Scientist: The target is a TOBE domain-containing protein from Rhodobacterales.

Target sequence: MNFLSVTKTADRLMFGDGQSVAASGKLAELPNGNYMAGFRPNHLEIAKHSPDALEFTATLSVTEITGSETFVHLDHHGERWVGLIHGVHSLDIGKPITVHLDPSHVYIFGEDGRLFAPASYALAA

Starting binder: GRSDFDEFALSDRQFEFMRRMARSLRRSLRSMKSRREKRRLFAANREAFEDFREFRRLIDRYRALVR

Predicted starting complex, target first:
């Protein structure tokens, strides 16, 4: 699980880099304040597959090619991220890369670790 | 492949937060009355970390709380 600090402000979740998404459903009812967004490594993508995808720039530290997939280890503002990217990629270690994340795959946790909102495919009604 | 990227390169901060998540899950499961809601909460937490073997092992100890 990768983590990213987020702030709930009114009806939005703010990612701290100017990006935000609407806080819908149960997320809209959360008290304003600080939360932790989480996402799984296999949901981090090099290509943009949705117009609503979040975009992050991170520094590549390690790549590991395993069969038809590539593990990437990233530093995003001092936070370590791991991605599992489909396909074999030759990427330049130590250089910035742009990665994308569909917001529907984001989990929201309280600072105490309570799960408030699973990803949309796991969201409880 | 899916389990091959579990735990490696995790920071101390990430491990600490994962331990908080496990404790929070345990507290929630012990306080809930609905077995259906317990199962849903347990599954959601387990699925979120499906690819992280150490977290899976940690929360699998709480399966008895879902019965």
């Amino acid at each position: 699980m990768n983590f990213l600090s987020v702030t709930k402000t009114a009806d939005r979740l703010m990612f701290g880099d100017g990006q935000s998404v609407a806080a819908s459903g149960k997320l809209a009812e959360l008290p304003n304040g600080n939360y932790m967004a989480g996402f799984r490594p296999n949901h981090l993508e090099i290509a943009k597959h949705s117009p609503d995808a979040l975009e992050f720039t991170a520094t590549l530290s390690v790549t590991e090619i395993t069969g038809s997939e590539t593990f990437v280890h990233l530093d995003h503002h001092g936070e370590r991220w791991v991605g599992l990217i489909h396909g074999v990629h030759s990427l330049d270690i130590g250089k910035p890369i742009t990665v994308h994340l569909d917001p529907s795959h984001v989990y929201i946790f309280g600072e105490d670790g309570r799960l408030f909102a699973p990803a949309s495919y796991a969201l409880a009604a | 492949g899916r389990s091959d990227f579990d735990e490696f390169a995790l920071s101390d901060r990430q491990f600490e937060f994962m331990r908080r998540m496990a404790r929070s899950l345990r507290r929630s499961l012990r306080s809930m009355k609905s077995r259906r809601e317990k199962r849903r909460l347990f599954a959601a937490n387990r699925e979120a970390f499906e690819d992280f073997r150490e977290f899976r092992r940690l929360i699998d100890r709480y399966r008895a709380l879902v019965r």

Every structure and outcome here is a computed prediction, and none comes from an assay.

The first design changes arginine 20 to leucine and serine 24 to alanine in the binder's first helix. Arg20 hydrogen-bonds to the target's Glu111 backbone and touches Asp112; Ser24 meets Gly113 and bonds to the Arg114 backbone. What happens?

Colleague: The pair is expected to hurt, and no reliable placement emerges. Neither new side chain can hydrogen-bond to that target loop, which may be why. The start remains the reference.

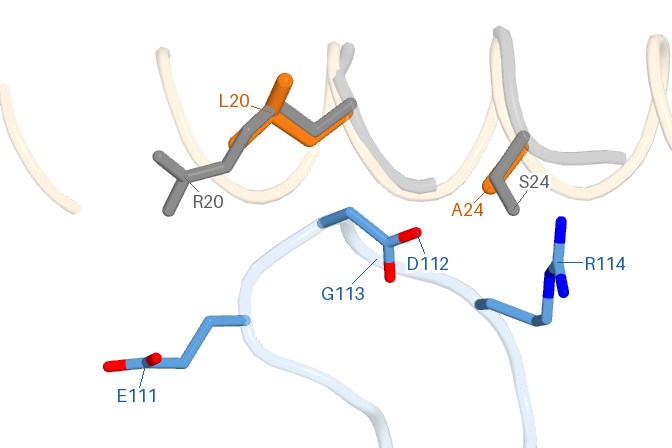
Arginine 20 to leucine and serine 24 to alanine by target Glu111 to Arg114, with old side chains gray, new ones orange and target residues blue. Only one of the repeated predictions is pictured each time, with dashes for its possible hydrogen bonds; the discussion ignores those that don't recur across predictions.

Scientist: What about glutamate 7 to arginine, in the binder's opening loop, with glutamate 47 to aspartate, in its second helix? Glu7 has no lasting contact, and Glu47 rests on the target's Tyr121.

Colleague: These are expected to help, so this design becomes the reference. Asp47 hydrogen-bonds to target Tyr107, Arg7 grazes Thr66 and Phe71, and binder Met18 now reaches target Phe3. The shorter acid may suit Tyr107's hydroxyl, though either substitution could be responsible.

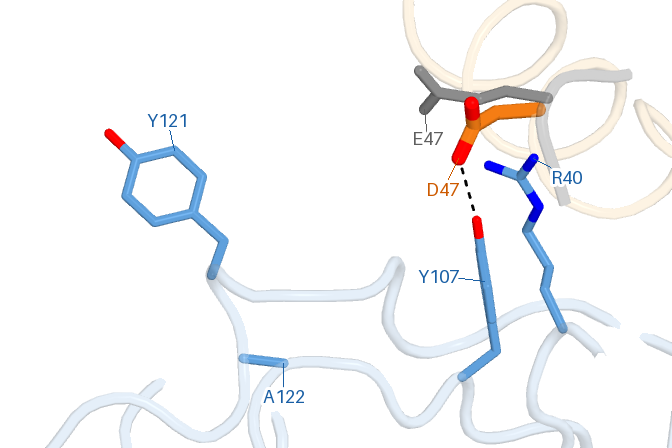
Glutamate 47 to aspartate among target Arg40, Tyr107, Tyr121 and Ala122.

Scientist: Next is alanine 48 to isoleucine. This second-helix alanine sits against the target's Tyr107.

Colleague: That is expected to hurt badly. Ile48 touches target Met1, Tyr107 and Phe109, but elsewhere binder Phe5 leaves target Phe71, and binder Gln14 loses a hydrogen bond to the Met1 backbone. A bulky, branched side chain may shift how the whole binder sits.

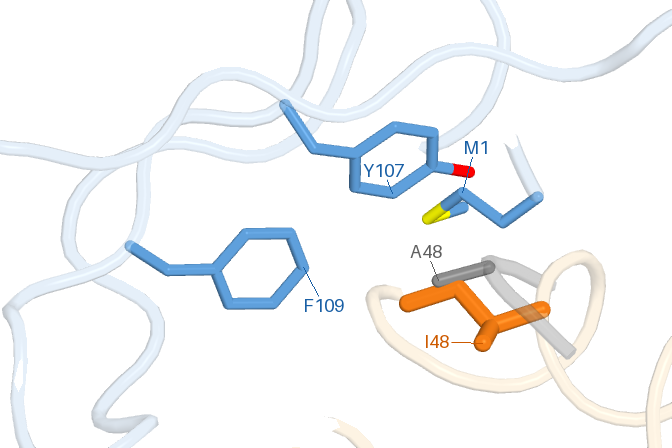
Alanine 48 to isoleucine beside target Met1, Tyr107 and Phe109.

Scientist: And phenylalanine 8 to leucine, in the opening loop? In the reference, that ring lies on the target's Phe71.

Colleague: Leucine is expected to hurt. It only brushes target His73, perhaps because it lacks the reach and flat face of an aromatic ring.

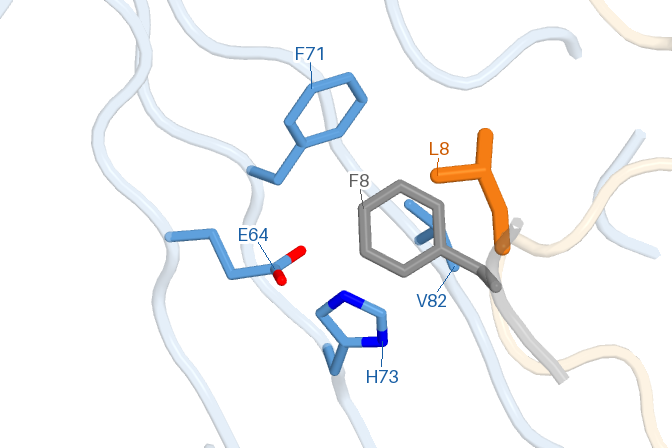
Phenylalanine 8 to leucine near target Glu64, Phe71, His73 and Val82.

Scientist: Suppose the second helix takes alanine 48 to aspartate and glutamate 50 to alanine. Ala48 contacts the target's Tyr107, and Glu50 its Arg40.

Colleague: Expect them to hurt a great deal; the binder has no dependable predicted position. Aspartate would bring charge into a tight, largely hydrophobic spot, while Ala50 removes an acid beside Arg40. Either could contribute.

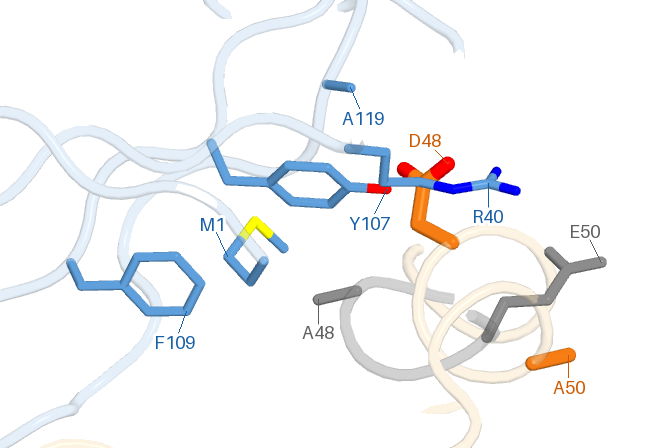
Alanine 48 to aspartate and glutamate 50 to alanine, laid onto the earlier pose, with target Met1, Arg40, Tyr107, Phe109 and Ala119.

Scientist: How about alanine 9 to tryptophan with aspartate 51 to glutamate, both in binder loops? Ala9 skims the target's Arg80, and Asp51 forms a salt bridge with Arg40.

Colleague: This design is expected to hurt. Trp9 lies on target Phe71, His73 and Val82, but binder Phe5 loses Phe71 and binder Gln14 loses its bond to Met1. Glu51 touches Arg40 without the salt bridge. Tryptophan may simply displace another ring, and the longer acid may fit less well.

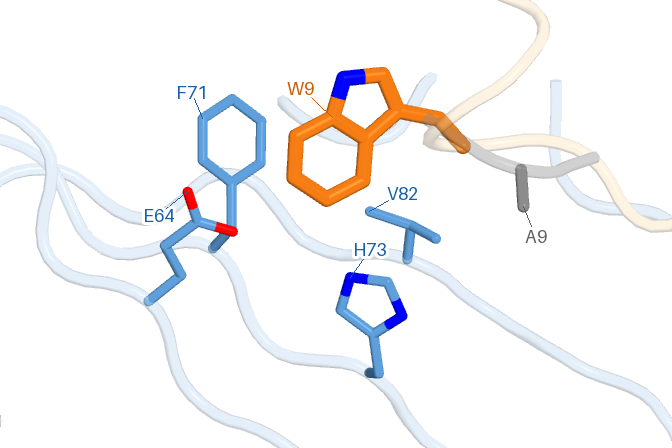
Alanine 9 to tryptophan, the old binder laid onto the new pose, with target Glu64, Phe71, His73 and Val82.

Scientist: Now take phenylalanine 8 to tyrosine, aspartate 12 to proline and serine 24 to asparagine. Phe8 rests on the target's Phe71, Asp12 starts the first helix without a stable contact, and Ser24 meets target Gly113 and Arg114.

Colleague: Together they are expected to help, and they carry forward into the reference. Tyr8 covers target Pro41, Phe71 and Val82 as binder Phe5 withdraws, and binder Arg7's backbone bonds to target His73. Asn24 lies along Asp112 to Arg114, hydrogen-bonding to the Asp112 backbone. Pro12 stays off the target but might steady the helix start. The credit cannot be divided.

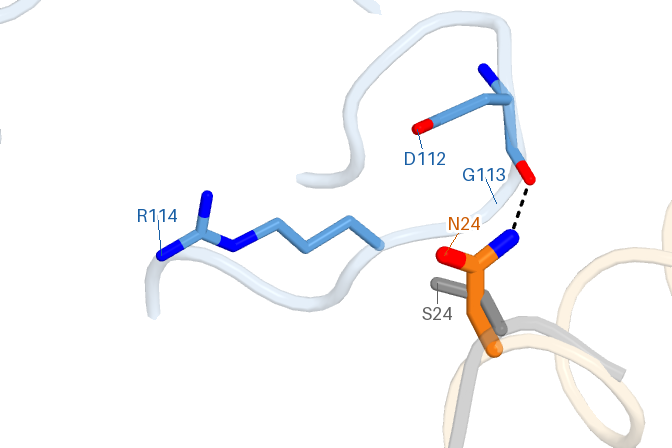
Serine 24 to asparagine beside target Asp112, Gly113 and Arg114.

Scientist: What of methionine 21 to serine, aspartate 47 to threonine and aspartate 51 to leucine? Met21, in the first helix, contacts the target's Phe3, Phe109 and Gly113. Both aspartates form salt bridges with Arg40; Asp47 also bonds to Tyr107, and Asp51 touches Pro41.

Colleague: They are expected to hurt severely, leaving no convincing model of the complex. Removing hydrophobic packing and the charge pairing with Arg40 at once probably costs too much.

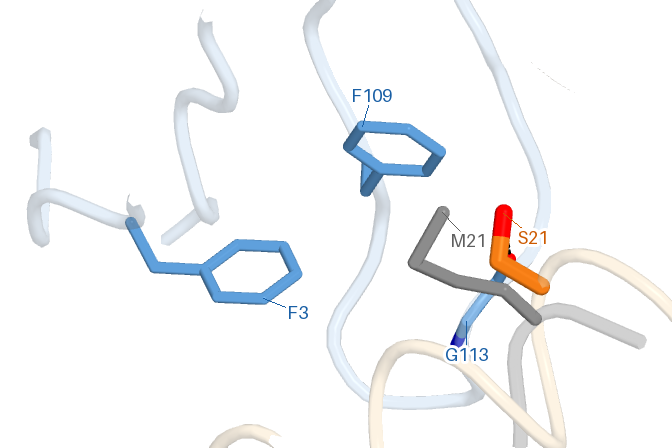
Methionine 21 to serine facing target Phe3, Phe109 and Gly113.

Scientist: Consider glutamine 14 to methionine with methionine 21 to alanine. Gln14, in the first helix, touches the target's Phe3 and hydrogen-bonds to the Arg80 backbone; Met21 lies on Phe3, Phe109 and Gly113.

Colleague: This pair is expected to hurt sharply. Met14 keeps Phe3 but loses the hydrogen bond, and Ala21 reaches only Gly113. The opening loop also rearranges. Alanine is probably too short to cover the target's rings, though the missing bond may matter too.

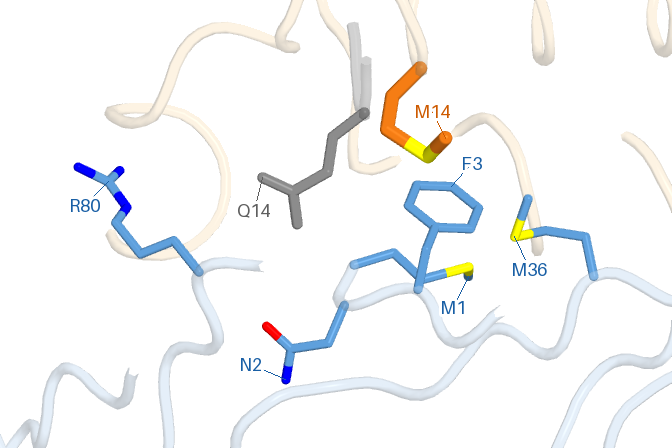
Glutamine 14 to methionine near target Met1, Asn2, Phe3, Met36 and Arg80.

Scientist: Then phenylalanine 17 to tyrosine and asparagine 45 to aspartate? Phe17, in the first helix, nestles among the target's Phe3, Met36, Phe109, Glu111 and Gly113. Asn45, in the second, touches Leu115.

Colleague: Although chemically modest, they are expected to hurt greatly, and the binder's placement becomes uncertain. The added hydroxyl might crowd the pocket, or the new charge might sit poorly against Leu115.

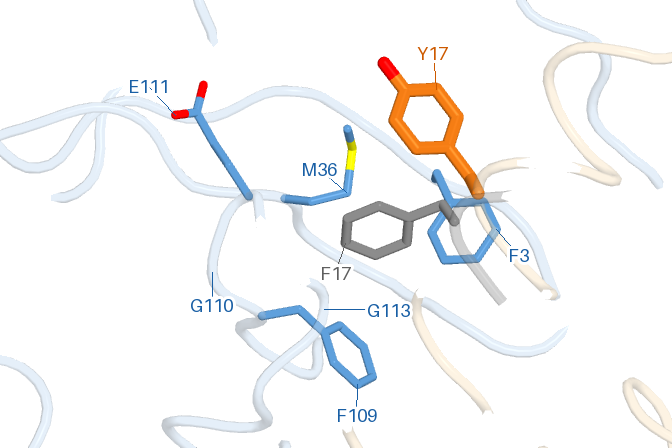
Phenylalanine 17 to tyrosine among target Phe3, Met36, Phe109, Gly110, Glu111 and Gly113.

Scientist: What does alanine 43 to arginine do? That second-helix position has no consistent contact with the target.

Colleague: It is expected to hurt considerably. Arg43 makes no steady contact either. Far away, binder Arg7 loses target Phe71 and His73, and binder Tyr8 loses Pro41, but the contacts offer no clear explanation.

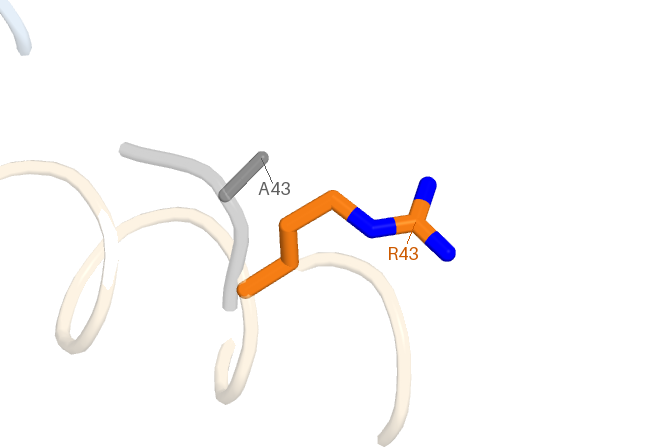
Alanine 43 to arginine, with no target residue close enough to draw.

Scientist: Another design has tyrosine 8 to valine, methionine 21 to glutamine and aspartate 51 to asparagine. Tyr8 covers the target's Pro41, Phe71 and Val82; Met21 meets Phe3, Phe109 and Gly113; Asp51 pairs with Arg40 and touches Pro41.

Colleague: The combination is expected to hurt heavily, and no trustworthy pose results. It removes a ring, puts a polar amide against the target's phenylalanines and neutralizes a partner of Arg40. Any of these could be the cause.

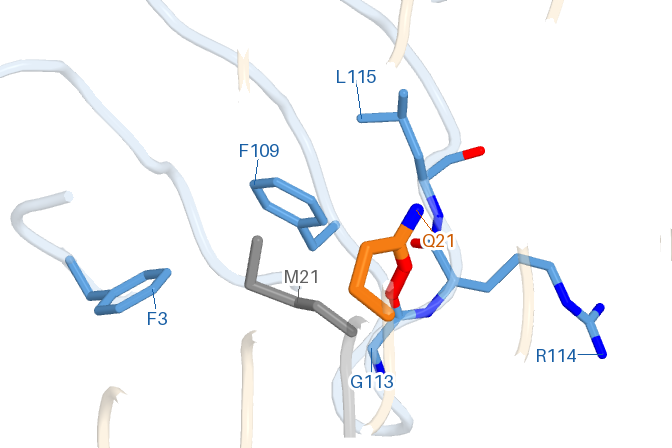
Methionine 21 to glutamine near target Phe3, Phe109, Gly113, Arg114 and Leu115.

Scientist: And leucine 10 to histidine with serine 11 to leucine? Both opening-loop residues only graze the target's Arg80.

Colleague: These are expected to hurt markedly. His10 has no lasting contact, and Leu11 leans on Arg80. Binder Phe49 gains target Met1, Phe3 and Phe109, but binder Tyr8 leaves Phe71 and binder Met18 leaves Phe3. Serine just before a helix often caps it, so losing it might unsettle the binder.

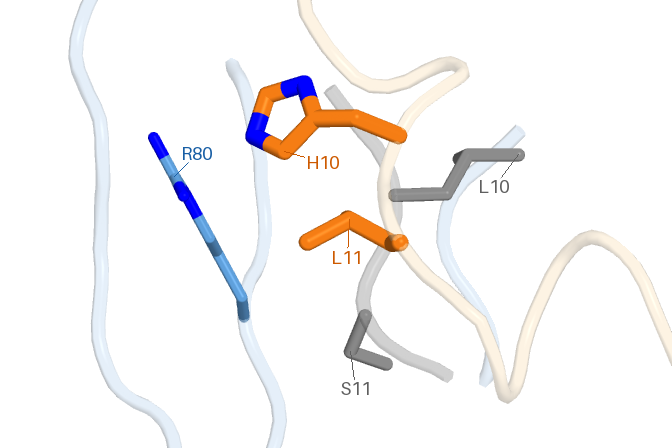
Serine 11 to leucine and leucine 10 to histidine beside target Arg80.

Scientist: What about tyrosine 8 to phenylalanine, asparagine 24 to glycine and asparagine 45 to aspartate? Tyr8 contacts the target's Pro41, Phe71 and Val82, Asn24 its Asp112 to Arg114 stretch, and Asn45 its Leu115.

Colleague: They are expected to hurt a lot, despite a new salt bridge from binder Arg27 to target Asp112. Phe8 holds no steady contact, Gly24 just skims Gly113 and Arg114, and Asp45 brushes Phe109 and Leu115. Glycine loses the hydrogen bond and may loosen the helix. Asp45 is also suspect, having appeared in an earlier poor design, though never alone.

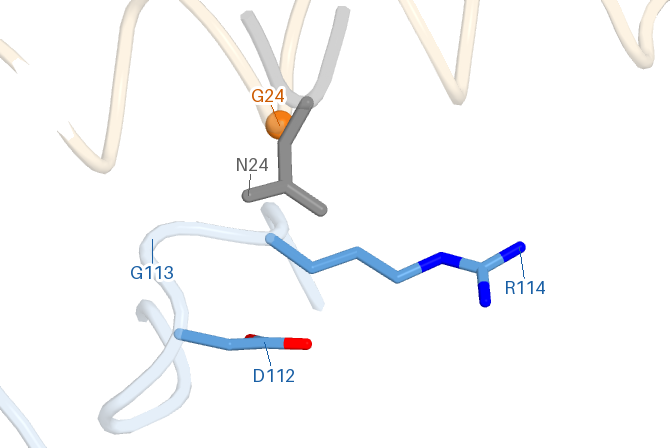
Asparagine 24 to glycine beside target Asp112, Gly113 and Arg114.

Scientist: Take aspartate 47 to asparagine by itself. Asp47 has a salt bridge to the target's Arg40 and a hydrogen bond to Tyr107.

Colleague: That substitution is expected to hurt strongly. Asn47 loses both, bonding to Arg40 only through backbone. New salt bridges from binder Glu50 to target Arg40 and binder Arg7 to target Glu64 don't compensate. Since the shape hardly changes, the negative charge at 47 probably matters.

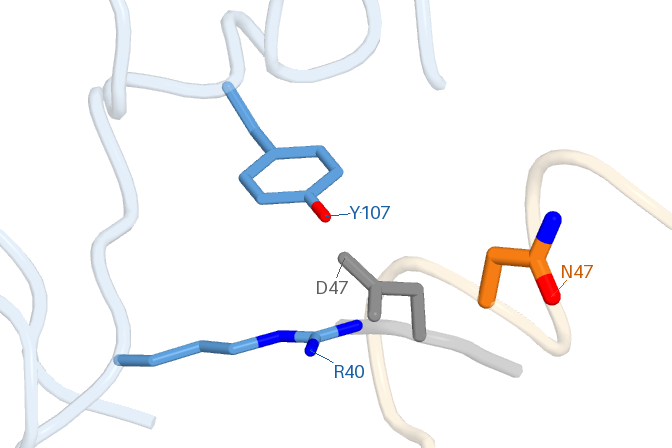
Aspartate 47 to asparagine with target Arg40 and Tyr107.

Scientist: How do arginine 7 to glutamine and phenylalanine 17 to histidine fare? Arg7 contacts the target's Phe71 and His73, and Phe17 sits among Phe3, Met36, Phe109, Glu111 and Gly113.

Colleague: They are expected to make little difference, so the reference stands. His17 keeps Phe3, Met36 and Glu111, while Gln7 and binder Tyr8 come away from the target. A smaller flat ring may suffice at 17, and those loop contacts seem dispensable here.

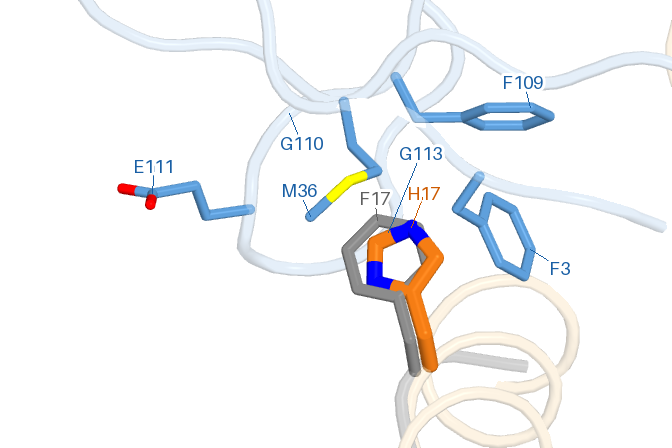
Phenylalanine 17 to histidine among target Phe3, Met36, Phe109, Gly110, Glu111 and Gly113.

Scientist: And arginine 20 to lysine? Arg20 hydrogen-bonds to the target's Glu111 backbone and lies against Asp112.

Colleague: Lysine is expected to help, and it joins the reference. It keeps the Asp112 contact without the hydrogen bond. Positive charge near this acidic loop may matter more than that bond, but the contacts don't explain lysine's advantage.

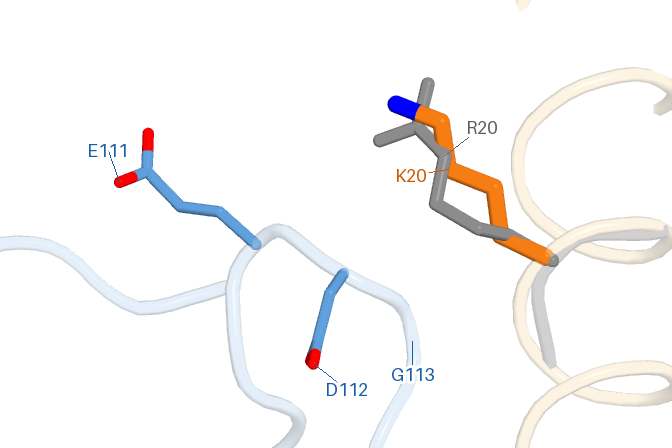
Arginine 20 to lysine beside target Glu111, Asp112 and Gly113.

Scientist: Which design is best overall?

Colleague: That one, which is predicted to be far better than the start and has a confidently modelled interface. It carries Arg7, Tyr8, Pro12, Lys20, Asn24 and Asp47.

Final binder: GRSDFDRYALSPRQFEFMRKMARNLRRSLRSMKSRREKRRLFAANRDAFEDFREFRRLIDRYRALVR

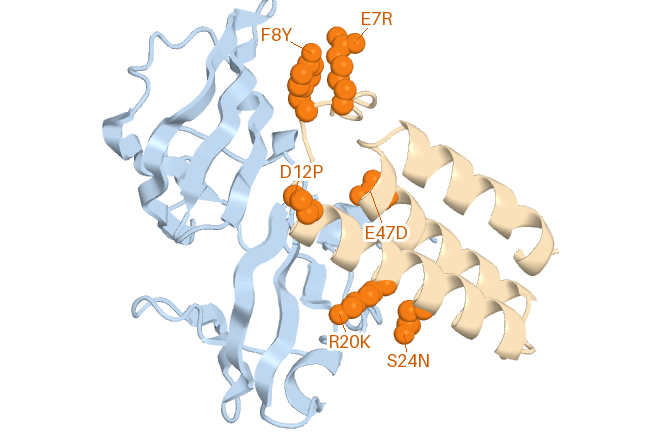
The whole final complex, target pale blue and binder pale orange, with side chains that differ from the start as orange spheres.

Scientist: So what does this target want from a binder?

Colleague: The predictions favor a first helix that covers the target's Phe3 and Phe109, with a flat ring at binder position 17 and a long hydrophobic side chain at 21, supported by Met18. Every design replacing Met21 fares much worse, though each has other substitutions. Around that core, they favor binder Gln14 bonding to target backbone, Arg13 pairing with target Glu79, and lysine at 20 and asparagine at 24 along the target's Asp112 to Arg114 loop.

In and just after the second helix, they favor aspartates at 47 and 51 for the target's Arg40, with Asp47 also bonding to Tyr107 and Tyr121, plus a small residue at 48 and a neutral one at 45. The opening loop tends to offer a ring to target Phe71, but its contacts shift, and in the final model Phe5 fills that role.

The clearest things to avoid are neutralizing Asp47, adding bulk at 48 and, for unclear reasons, arginine at 43. Extra hydrophobic contact is not reliably predicted to help when it comes at the expense of existing packing or salt bridges.